# Side-chain swaps in a nanobody against archaeal translation initiation factor 2 subunit beta

The target, archaeal translation initiation factor 2 subunit beta: MAEYDYDELLNRAQNEVKDPEKTQKSRFEIPKADVYKEGNVTIINNLLTIAKKFNRDPDHLIKFLADKLGTSGKKKDEKASFKGSFSQNYINNRIKEYTETYLFCYECKSPDTRFVKVDDVKMLKCDACGARKSLQSVTK

The starting nanobody, numbered sequentially along the chain: QLQLVESGGGLVQAGGSLRLSCTASGSFNPVGWFRQGPGKEREFVAYISPKTGRTYYADSVKGRFTISRDNAKNTLYLQMNSLKSEDTAVYYCAAQPSPDSYEEVWGKGTRVTVSS

Backbone model:
């Protein structure tokens, strides 16, 4: 494949669109967890801020994290605490997993999704493409 | 509990403009407008994503209506330009009761009448 001027092509791509799928995810940035440890307890200082960014109930995110970490968690103020010692990187990977399960559309990867209930079935509905995904088929 | 109060409706001549407002009590945000015309089912009008700020419109209003939000006032707006008689309806503001609620809550509505 013949290449044109690489620097000029890169400048044009950066001014409009990079990788459309990556750009869409990059434009919706997932906040990094602010994690510190106190004894055998891991604390996420900004848990509620993260949940607000996702437009999700912080209790839903805390339950997901508790289940994935194999421990118990509770909310206090803007923070969440979990029994056990977990690294910030491990926590951030579980939060990324949450977004892939409950936030990003399975079809178009848009973050403009919401929980809906249709005939007692809980679903993730995408407002960008209209796709629906049963939440019962993806939870565990 | 959540209360949604719509305002700004009224009588307007075709080609005119109106601006609707919706104010929510509590900590969550109204995000959408729906309408119900005489003898018709309720239909989607506009939505603004609380995550991205992106806007979505029904084809029948695209280019004429603009949804916007003032987060400081917890208020949702619908600017309606170039109004047509078929825009005559009761306009409803919608919000979820909480971020992961599976149900939507509706306001009482505000009436818009477009006369020729």
């Amino acid at each position: 494949m013949a290449e044109y001027d690489y620097d000029e092509l890169l400048n044009r791509a950066q001014n409009e669109v990079k990788d459309p799928e990556k750009t869409q995810k990059s434009r919706f940035e997932i906040p990094k967890a602010d994690v510190y440890k106190e004894g055998n307890v891991t604390i996420i200082n900004n848990l509620l801020t993260i949940a607000k960014k996702f437009n999700r109930d912080p209790d839903h995110l805390i339950k997901f994290l508790a289940d994935k970490l194999g421990t118990s968690g509770k909310k206090k103020d803007e923070k969440a605490s979990f029994k056990g010692s977990f690294s910030q990187n491990y926590i951030n990977n579980r939060i990324k997993e949450y977004t892939e399960t409950y936030l990003f559309c399975y079809e178009c990867k848009s973050p403009d999704t919401r929980f809906v209930k249709v005939d007692d079935v809980k679903m993730l509905k995408c407002d960008a493409c209209g796709a629906r995904k049963s939440l019962q088929s993806v939870t565990k | 509990q959540l209360q949604l109060v719509e305002s700004g409706g009224g009588l307007v001549q075709a080609g005119g403009s109106l601006r609707l407002s919706c104010t929510a009590s509590g900590s969550f945000n109204p995000v959408g407008w729906f309408r119900q015309g005489p003898g018709k089912e309720r239909e989607f009008v506009a939505y603004i994503s609380p995550k991205t700020g992106r806007t979505y419109y029904a084809d029948s209003v695209k280019g004429r209506f603009t949804i916007s939000r003032d987060n400081a006032k917890n208020t949702l707006y619908l600017q309606m330009n170039s109004l047509k008689s078929e825009d005559t309806a009761v306009y409803y503001c919608a919000a979820q009761p909480s971020p992961d609620s599976y149900e939507e809550v509706w306001g009482k509505g505000t009436r818009v009448t477009v006369s020729s």

None of these binders was made or tested, and all structures and binding effects are predictions.

## Design 1: K51P

K51P probably made a worse binder. The nanobody's K51 had rested against target F54, N55, L103 and P111 and hydrogen-bonded to the backbone of T113. The variant could not be placed reliably, perhaps because proline lacks lysine's reach and constrains the backbone.

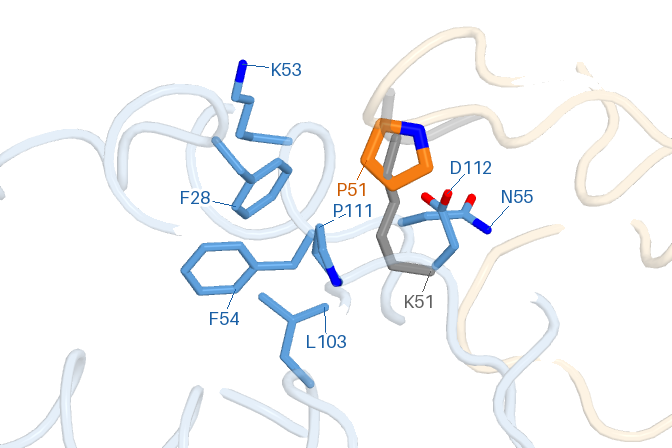
K51P overlaid on the earlier pose, with the old side chain gray, the new one orange, and target residues including F54, L103 and P111 blue. Dashes in these pictures mark polar contacts in a single prediction; the discussion ignores those that don't recur across predictions.

## Design 2: Q96F

With Q96F, predicted affinity fell sharply. The glutamine had hydrogen-bonded to the backbone of target F115. Phenylalanine adds bulk and cannot make that bond, which may be why no convincing pose emerged.

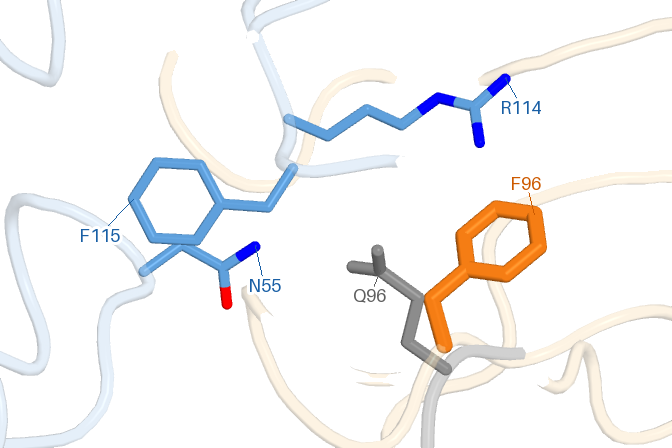
Q96F superposed on the earlier pose, near target N55, R114 and F115.

## Design 3: K51G/P99G/D100N

Versus the best design so far, still the original, K51G/P99G/D100N was probably the weaker binder. It removed an acid beside target D57, but also the lysine side chain and the proline ring that had lain against target N55 and R56. The pose was uncertain, and the three effects could not be separated.

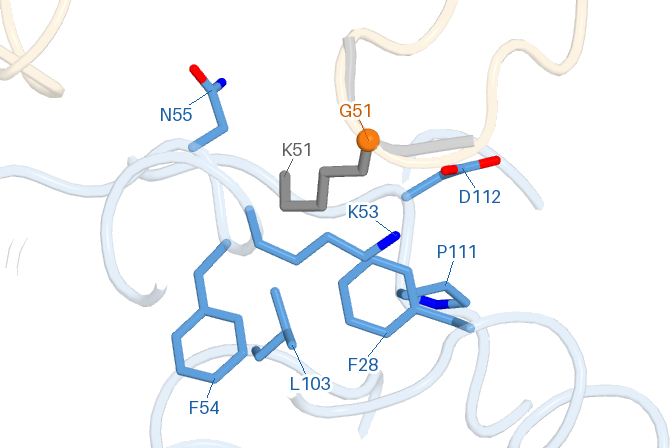
K51G overlaid on the earlier pose, near target F54, N55 and P111.

## Design 4: N29G

For N29G, binding was expected to fall. Nanobody N29 had no consistent partner on the target and the variant had no dependable pose, so the contacts offered no explanation.

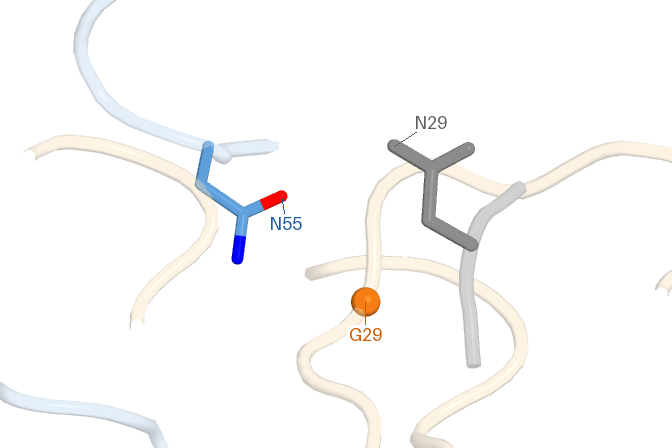
N29G superposed on the earlier pose, beside target N55.

## Design 5: K51Y/T52S/Y102F

The prediction for K51Y/T52S/Y102F suggested far poorer binding. Nanobody T52 had hydrogen-bonded to target D112, and Y102 had lain across target F115, V116, K117, K122 and L135. The bulky ring at position 51 was the least conservative change, but with three swaps and no settled pose it was only a suspect.

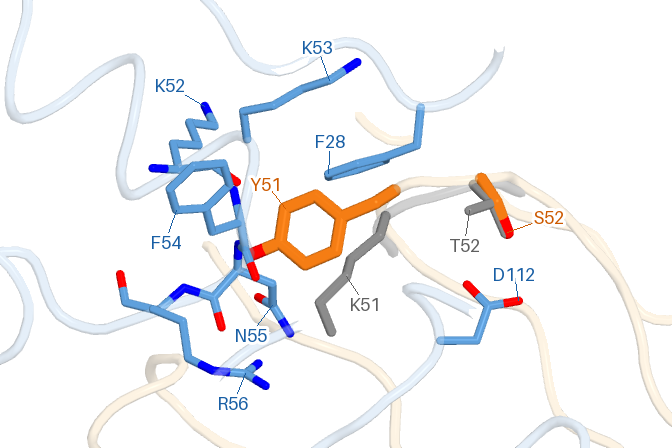
K51Y/T52S overlaid on the earlier pose, near target F28, F54 and D112.

## Design 6: T52R/P99Y

The computed effect of T52R/P99Y on affinity was strongly detrimental. Arginine might seem a natural partner for target D112, but the compact threonine already both touched and hydrogen-bonded to it. Either larger side chain may have crowded the interface, though there was no trustworthy pose to show it.

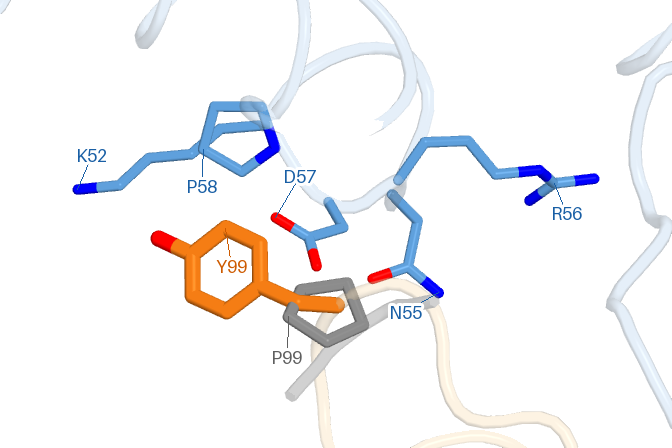
P99Y with target N55, R56 and D57.

## Design 7: T52N/P99S/Y102R

T52N/P99S/Y102R probably gave a much worse binder. It took away the hydroxyl bonded to target D112, the proline against target N55 and R56, and the aromatic ring beside target F115. Disturbing three patches at once may explain why its placement was unresolved.

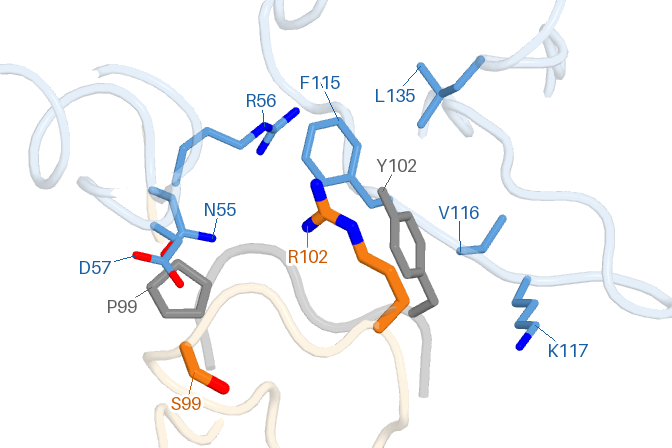
P99S/Y102R superposed on the earlier pose, near target N55, F115 and K117.

## Design 8: D100N/Y102F

With D100N/Y102F, modelled affinity rose. Nanobody D100 had pressed one negative charge against another, target D57. Neutral asparagine kept that contact, hydrogen-bonded to the D57 backbone and also touched target F115. Nanobody F102 kept the tyrosine's packing partners, although a backbone hydrogen bond to target K117 disappeared.

Relief of repulsion was the plausible gain, but neither swap was tried alone, and each had appeared in a losing combination. Both were carried forward.

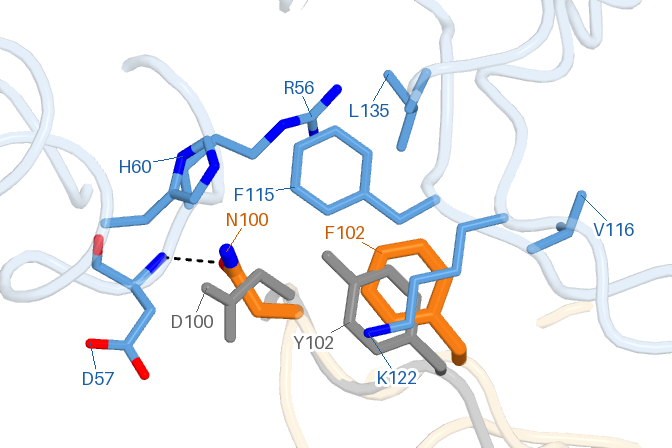
D100N/Y102F with target D57, F115, V116 and L135.

## Design 9: F28A

Against the new best design so far, the F28A variant was probably much the weaker binder. The nanobody's F28 had made no lasting contact with the target, yet the alanine variant had no clear pose. Contacts did not explain this, though the ring may have supported the nanobody's own loop.

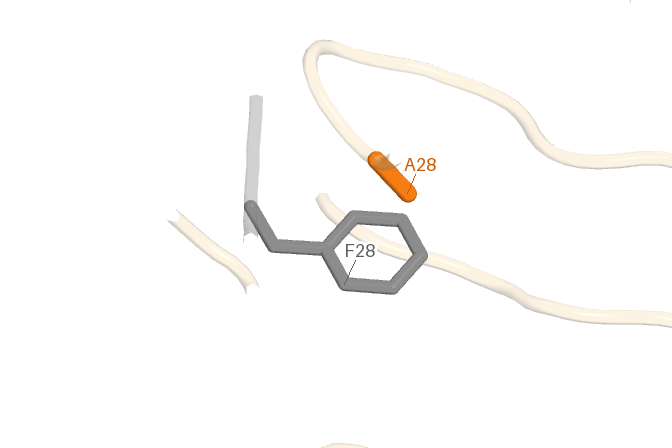
F28A in the nanobody, with no target residue near enough to draw.

## Design 10: N29G/E103P

For N29G/E103P, binding was expected to drop steeply. By now nanobody N29 was hydrogen-bonding to target N55, while nanobody E103 formed a salt bridge with target K117. Neither replacement has a side chain capable of those interactions, and the complex could not be modelled with confidence.

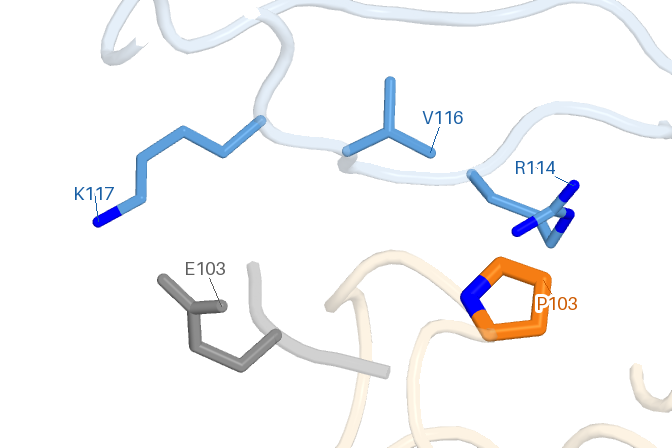
E103P overlaid on the earlier pose, near target R114, V116 and K117.

## Design 11: N29Y/P50R/N100G

The calculation for N29Y/P50R/N100G pointed to better binding. The pose shifted, and the bonds around target N55 were rearranged. Nanobody position 29 let go of it, R50 lay against it as the proline had, and G100 left target D57 and F115 to make a backbone-to-backbone hydrogen bond with it.

Nanobody Q96 also moved its hydrogen bond from target F115 to N55, while nanobody Y47 lost its bond to target D127. Glycine's flexibility may have allowed the new fit, though its share was not isolated. All three swaps were kept.

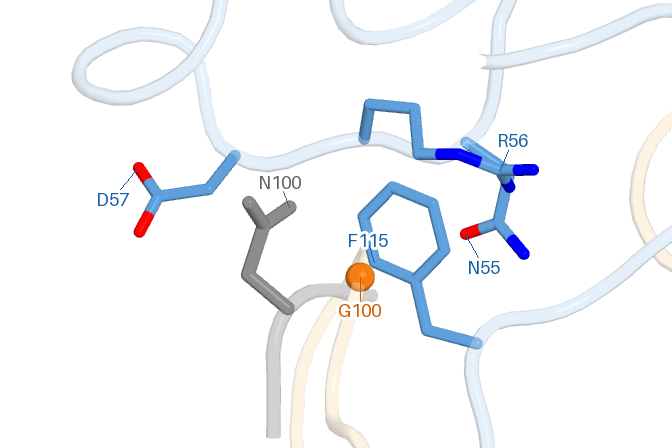
N100G near target N55, D57 and F115, with the old binder superposed on the new pose.

## Design 12: K51I

The predicted effect of K51I on affinity was beneficial. Lysine had hydrogen-bonded to the backbones of target P111 and T113, but its charge sat near target R56. In a shifted pose, isoleucine gave up those bonds and the contact with target L103, kept F54, N55 and P111, and reached the target's F28.

This largely nonpolar patch seemed to value a branched hydrocarbon, free of charge repulsion, above the lysine's hydrogen bonds. The swap was retained.

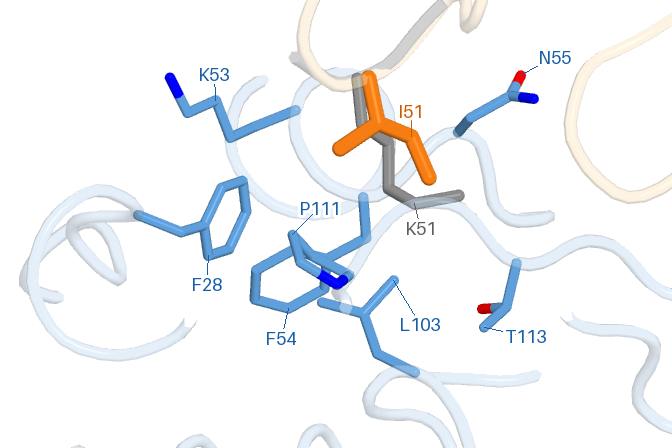
K51I among target F28, F54, N55 and P111.

## Design 13: R50Q

R50Q probably made a better binder, and it was carried forward. Both side chains rested on target N55, so the visible gains lay elsewhere. Nanobody V31 replaced Y47 against target R114, Y47 hydrogen-bonded to target K125, and nanobody R54 formed a salt bridge with target D112. A smaller, neutral residue may have let the nanobody settle better on a surface rich in basic side chains.

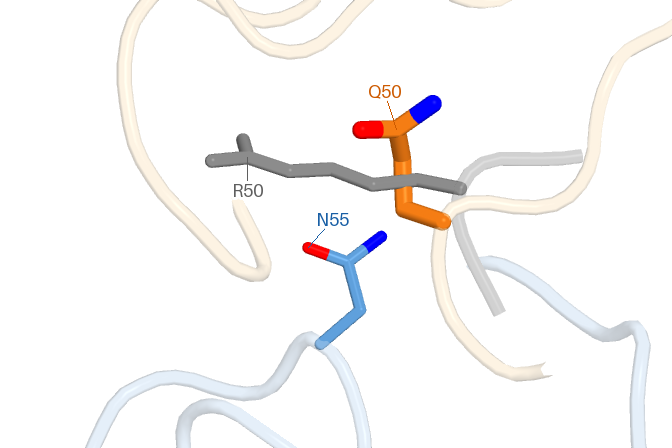
R50Q beside target N55.

## Design 14: V31M/G100D/F102Y

With V31M/G100D/F102Y, computed affinity fell a long way. Methionine still touched target R114, and tyrosine recovered the backbone bond to target K117 while losing L135. Aspartate gave up glycine's bond to target N55 and again faced target D57, a plausible but unisolated cause of the decline.

Nanobody Y47 and Q96 regained their original hydrogen bonds, but Y47 lost target K125, Q50 lost target N55, and I51 lost target P111.

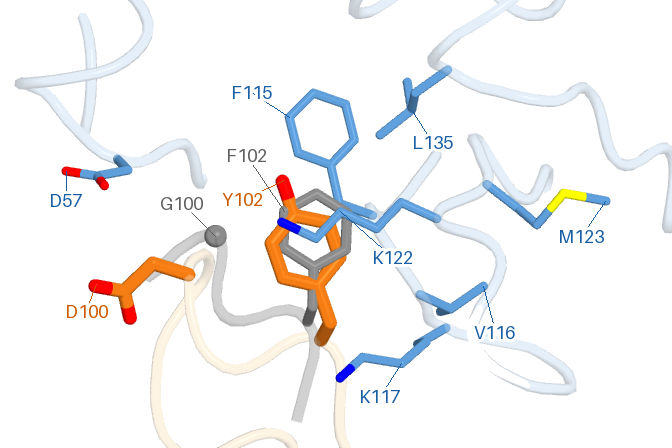
G100D/F102Y with target D57, F115, K117 and L135.

## Design 15: I51Y/S101Y

Compared with the best design so far, I51Y/S101Y was probably a far weaker binder. Nanobody position 101 only grazed target F115 before and after. As the pose shifted, Y51 reached target D112 and hydrogen-bonded to the backbone of K53, but left F54 and N55.

Nanobody Y47 and Y29 found new contacts, while S49 and Q50 lost packing. The ring may have been too large for the isoleucine's site, although S101Y could not be ruled out.

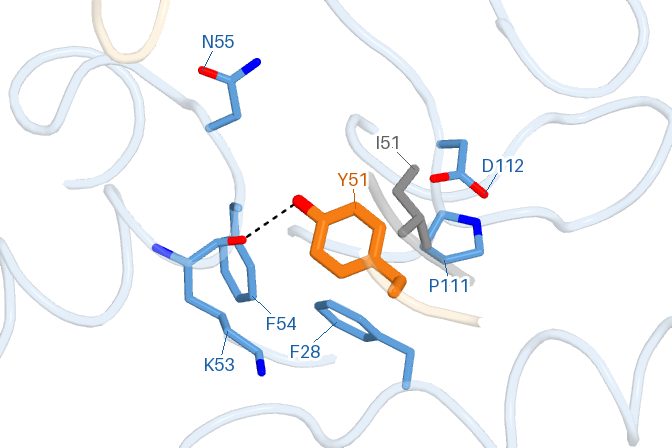
I51Y near target F28, K53 and F54, with the old binder overlaid on the new pose.

## Design 16: V31D/T52H/S101M

For V31D/T52H/S101M, a large loss of binding was expected. Aspartate might have paired with target R114, where valine had rested, but no credible pose emerged to support that. Replacing the threonine at target D112 with a bulkier histidine was one possible cost.

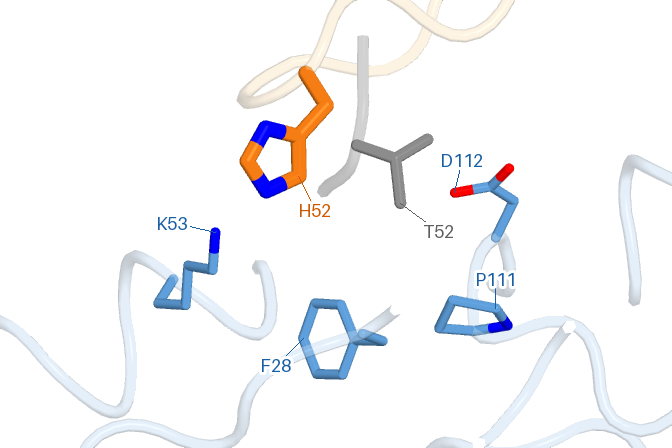
T52H superposed on the earlier pose, near target F28, P111 and D112.

## Design 17: T52N/R54I/Q96S

Modelling T52N/R54I/Q96S suggested much poorer binding. Nanobody T52 and R54 had held target D112 by a hydrogen bond and a salt bridge, and Q96 had bonded to target N55. The new arrangement was uncertain, but isoleucine cannot form a salt bridge, and serine may have been too short to replace glutamine.

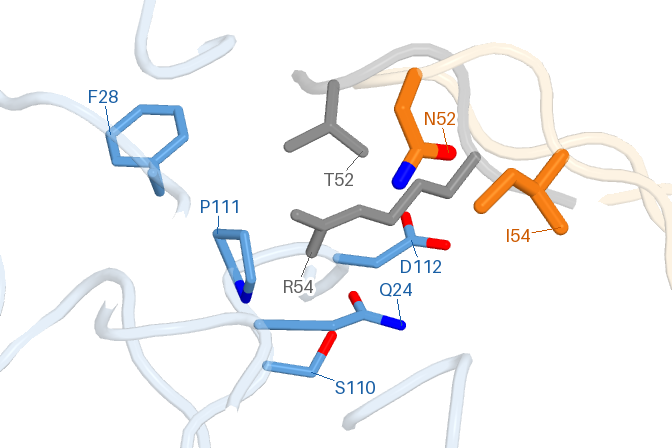
T52N/R54I with target S110, P111 and D112.

## Design 18: Y56R

The expected effect of Y56R on affinity was detrimental. The tyrosine had hydrogen-bonded to target D112 and spanned D112, D127 and A128. Arginine touched only D127, bonding to its backbone without forming a salt bridge to either acid. Nanobody Y47 also switched its bond from target K125 to D127. A flat ring with a well-placed hydroxyl apparently suited this acidic patch better than an opposite charge.

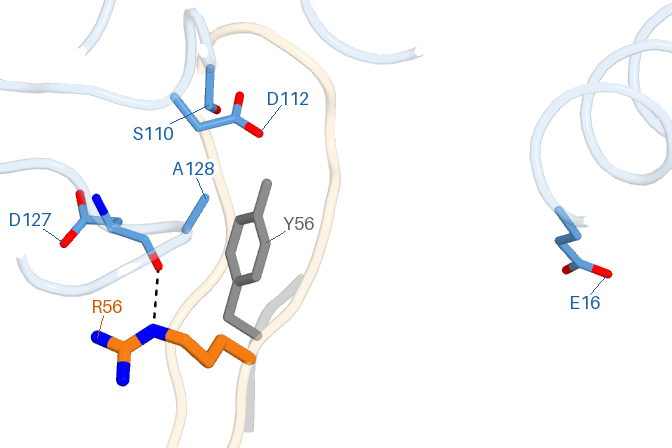
The nanobody's Y56R with target D112, D127 and A128.

## The final design

Design 13 was the best overall and was predicted to bind far better than the starting nanobody, from which it differed by N29Y/P50Q/K51I/D100G/Y102F.

Its sequence: QLQLVESGGGLVQAGGSLRLSCTASGSFYPVGWFRQGPGKEREFVAYISQITGRTYYADSVKGRFTISRDNAKNTLYLQMNSLKSEDTAVYYCAAQPSPGSFEEVWGKGTRVTVSS

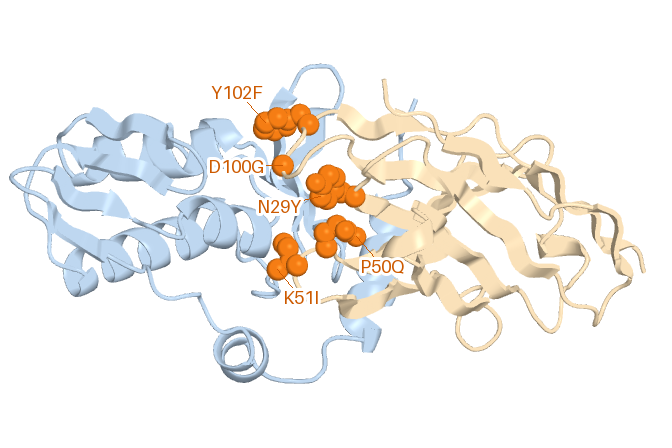
The final complex, with the target pale blue, the binder pale orange and the side chains that differ from the start as orange spheres.

## What this target wants from a binder

The predictions favored surrounding target D112 with the hydroxyls of nanobody S49, T52 and Y56 and the charge of R54. Beside them, binder position 51 did best as isoleucine, against target F28, F54 and P111. Target N55 was a second hub, served by neutral binder residues: Q50 and P99 for packing, and Q96 and the backbone of G100 for hydrogen bonds. The binder's F102 supplied an aromatic ring for the patch around target F115 and L135, while its E103 and E104 paired with target K117 and R114, respectively.

The predictions argued against proline at binder position 51, phenylalanine at 96, arginine at 56, glycine at 29 and trimming the binder's F28, despite its lack of steady target contact. With less certainty, because the evidence came from combined swaps, they also disfavored tyrosine at 51, replacing T52, and an acid at 100 facing target D57.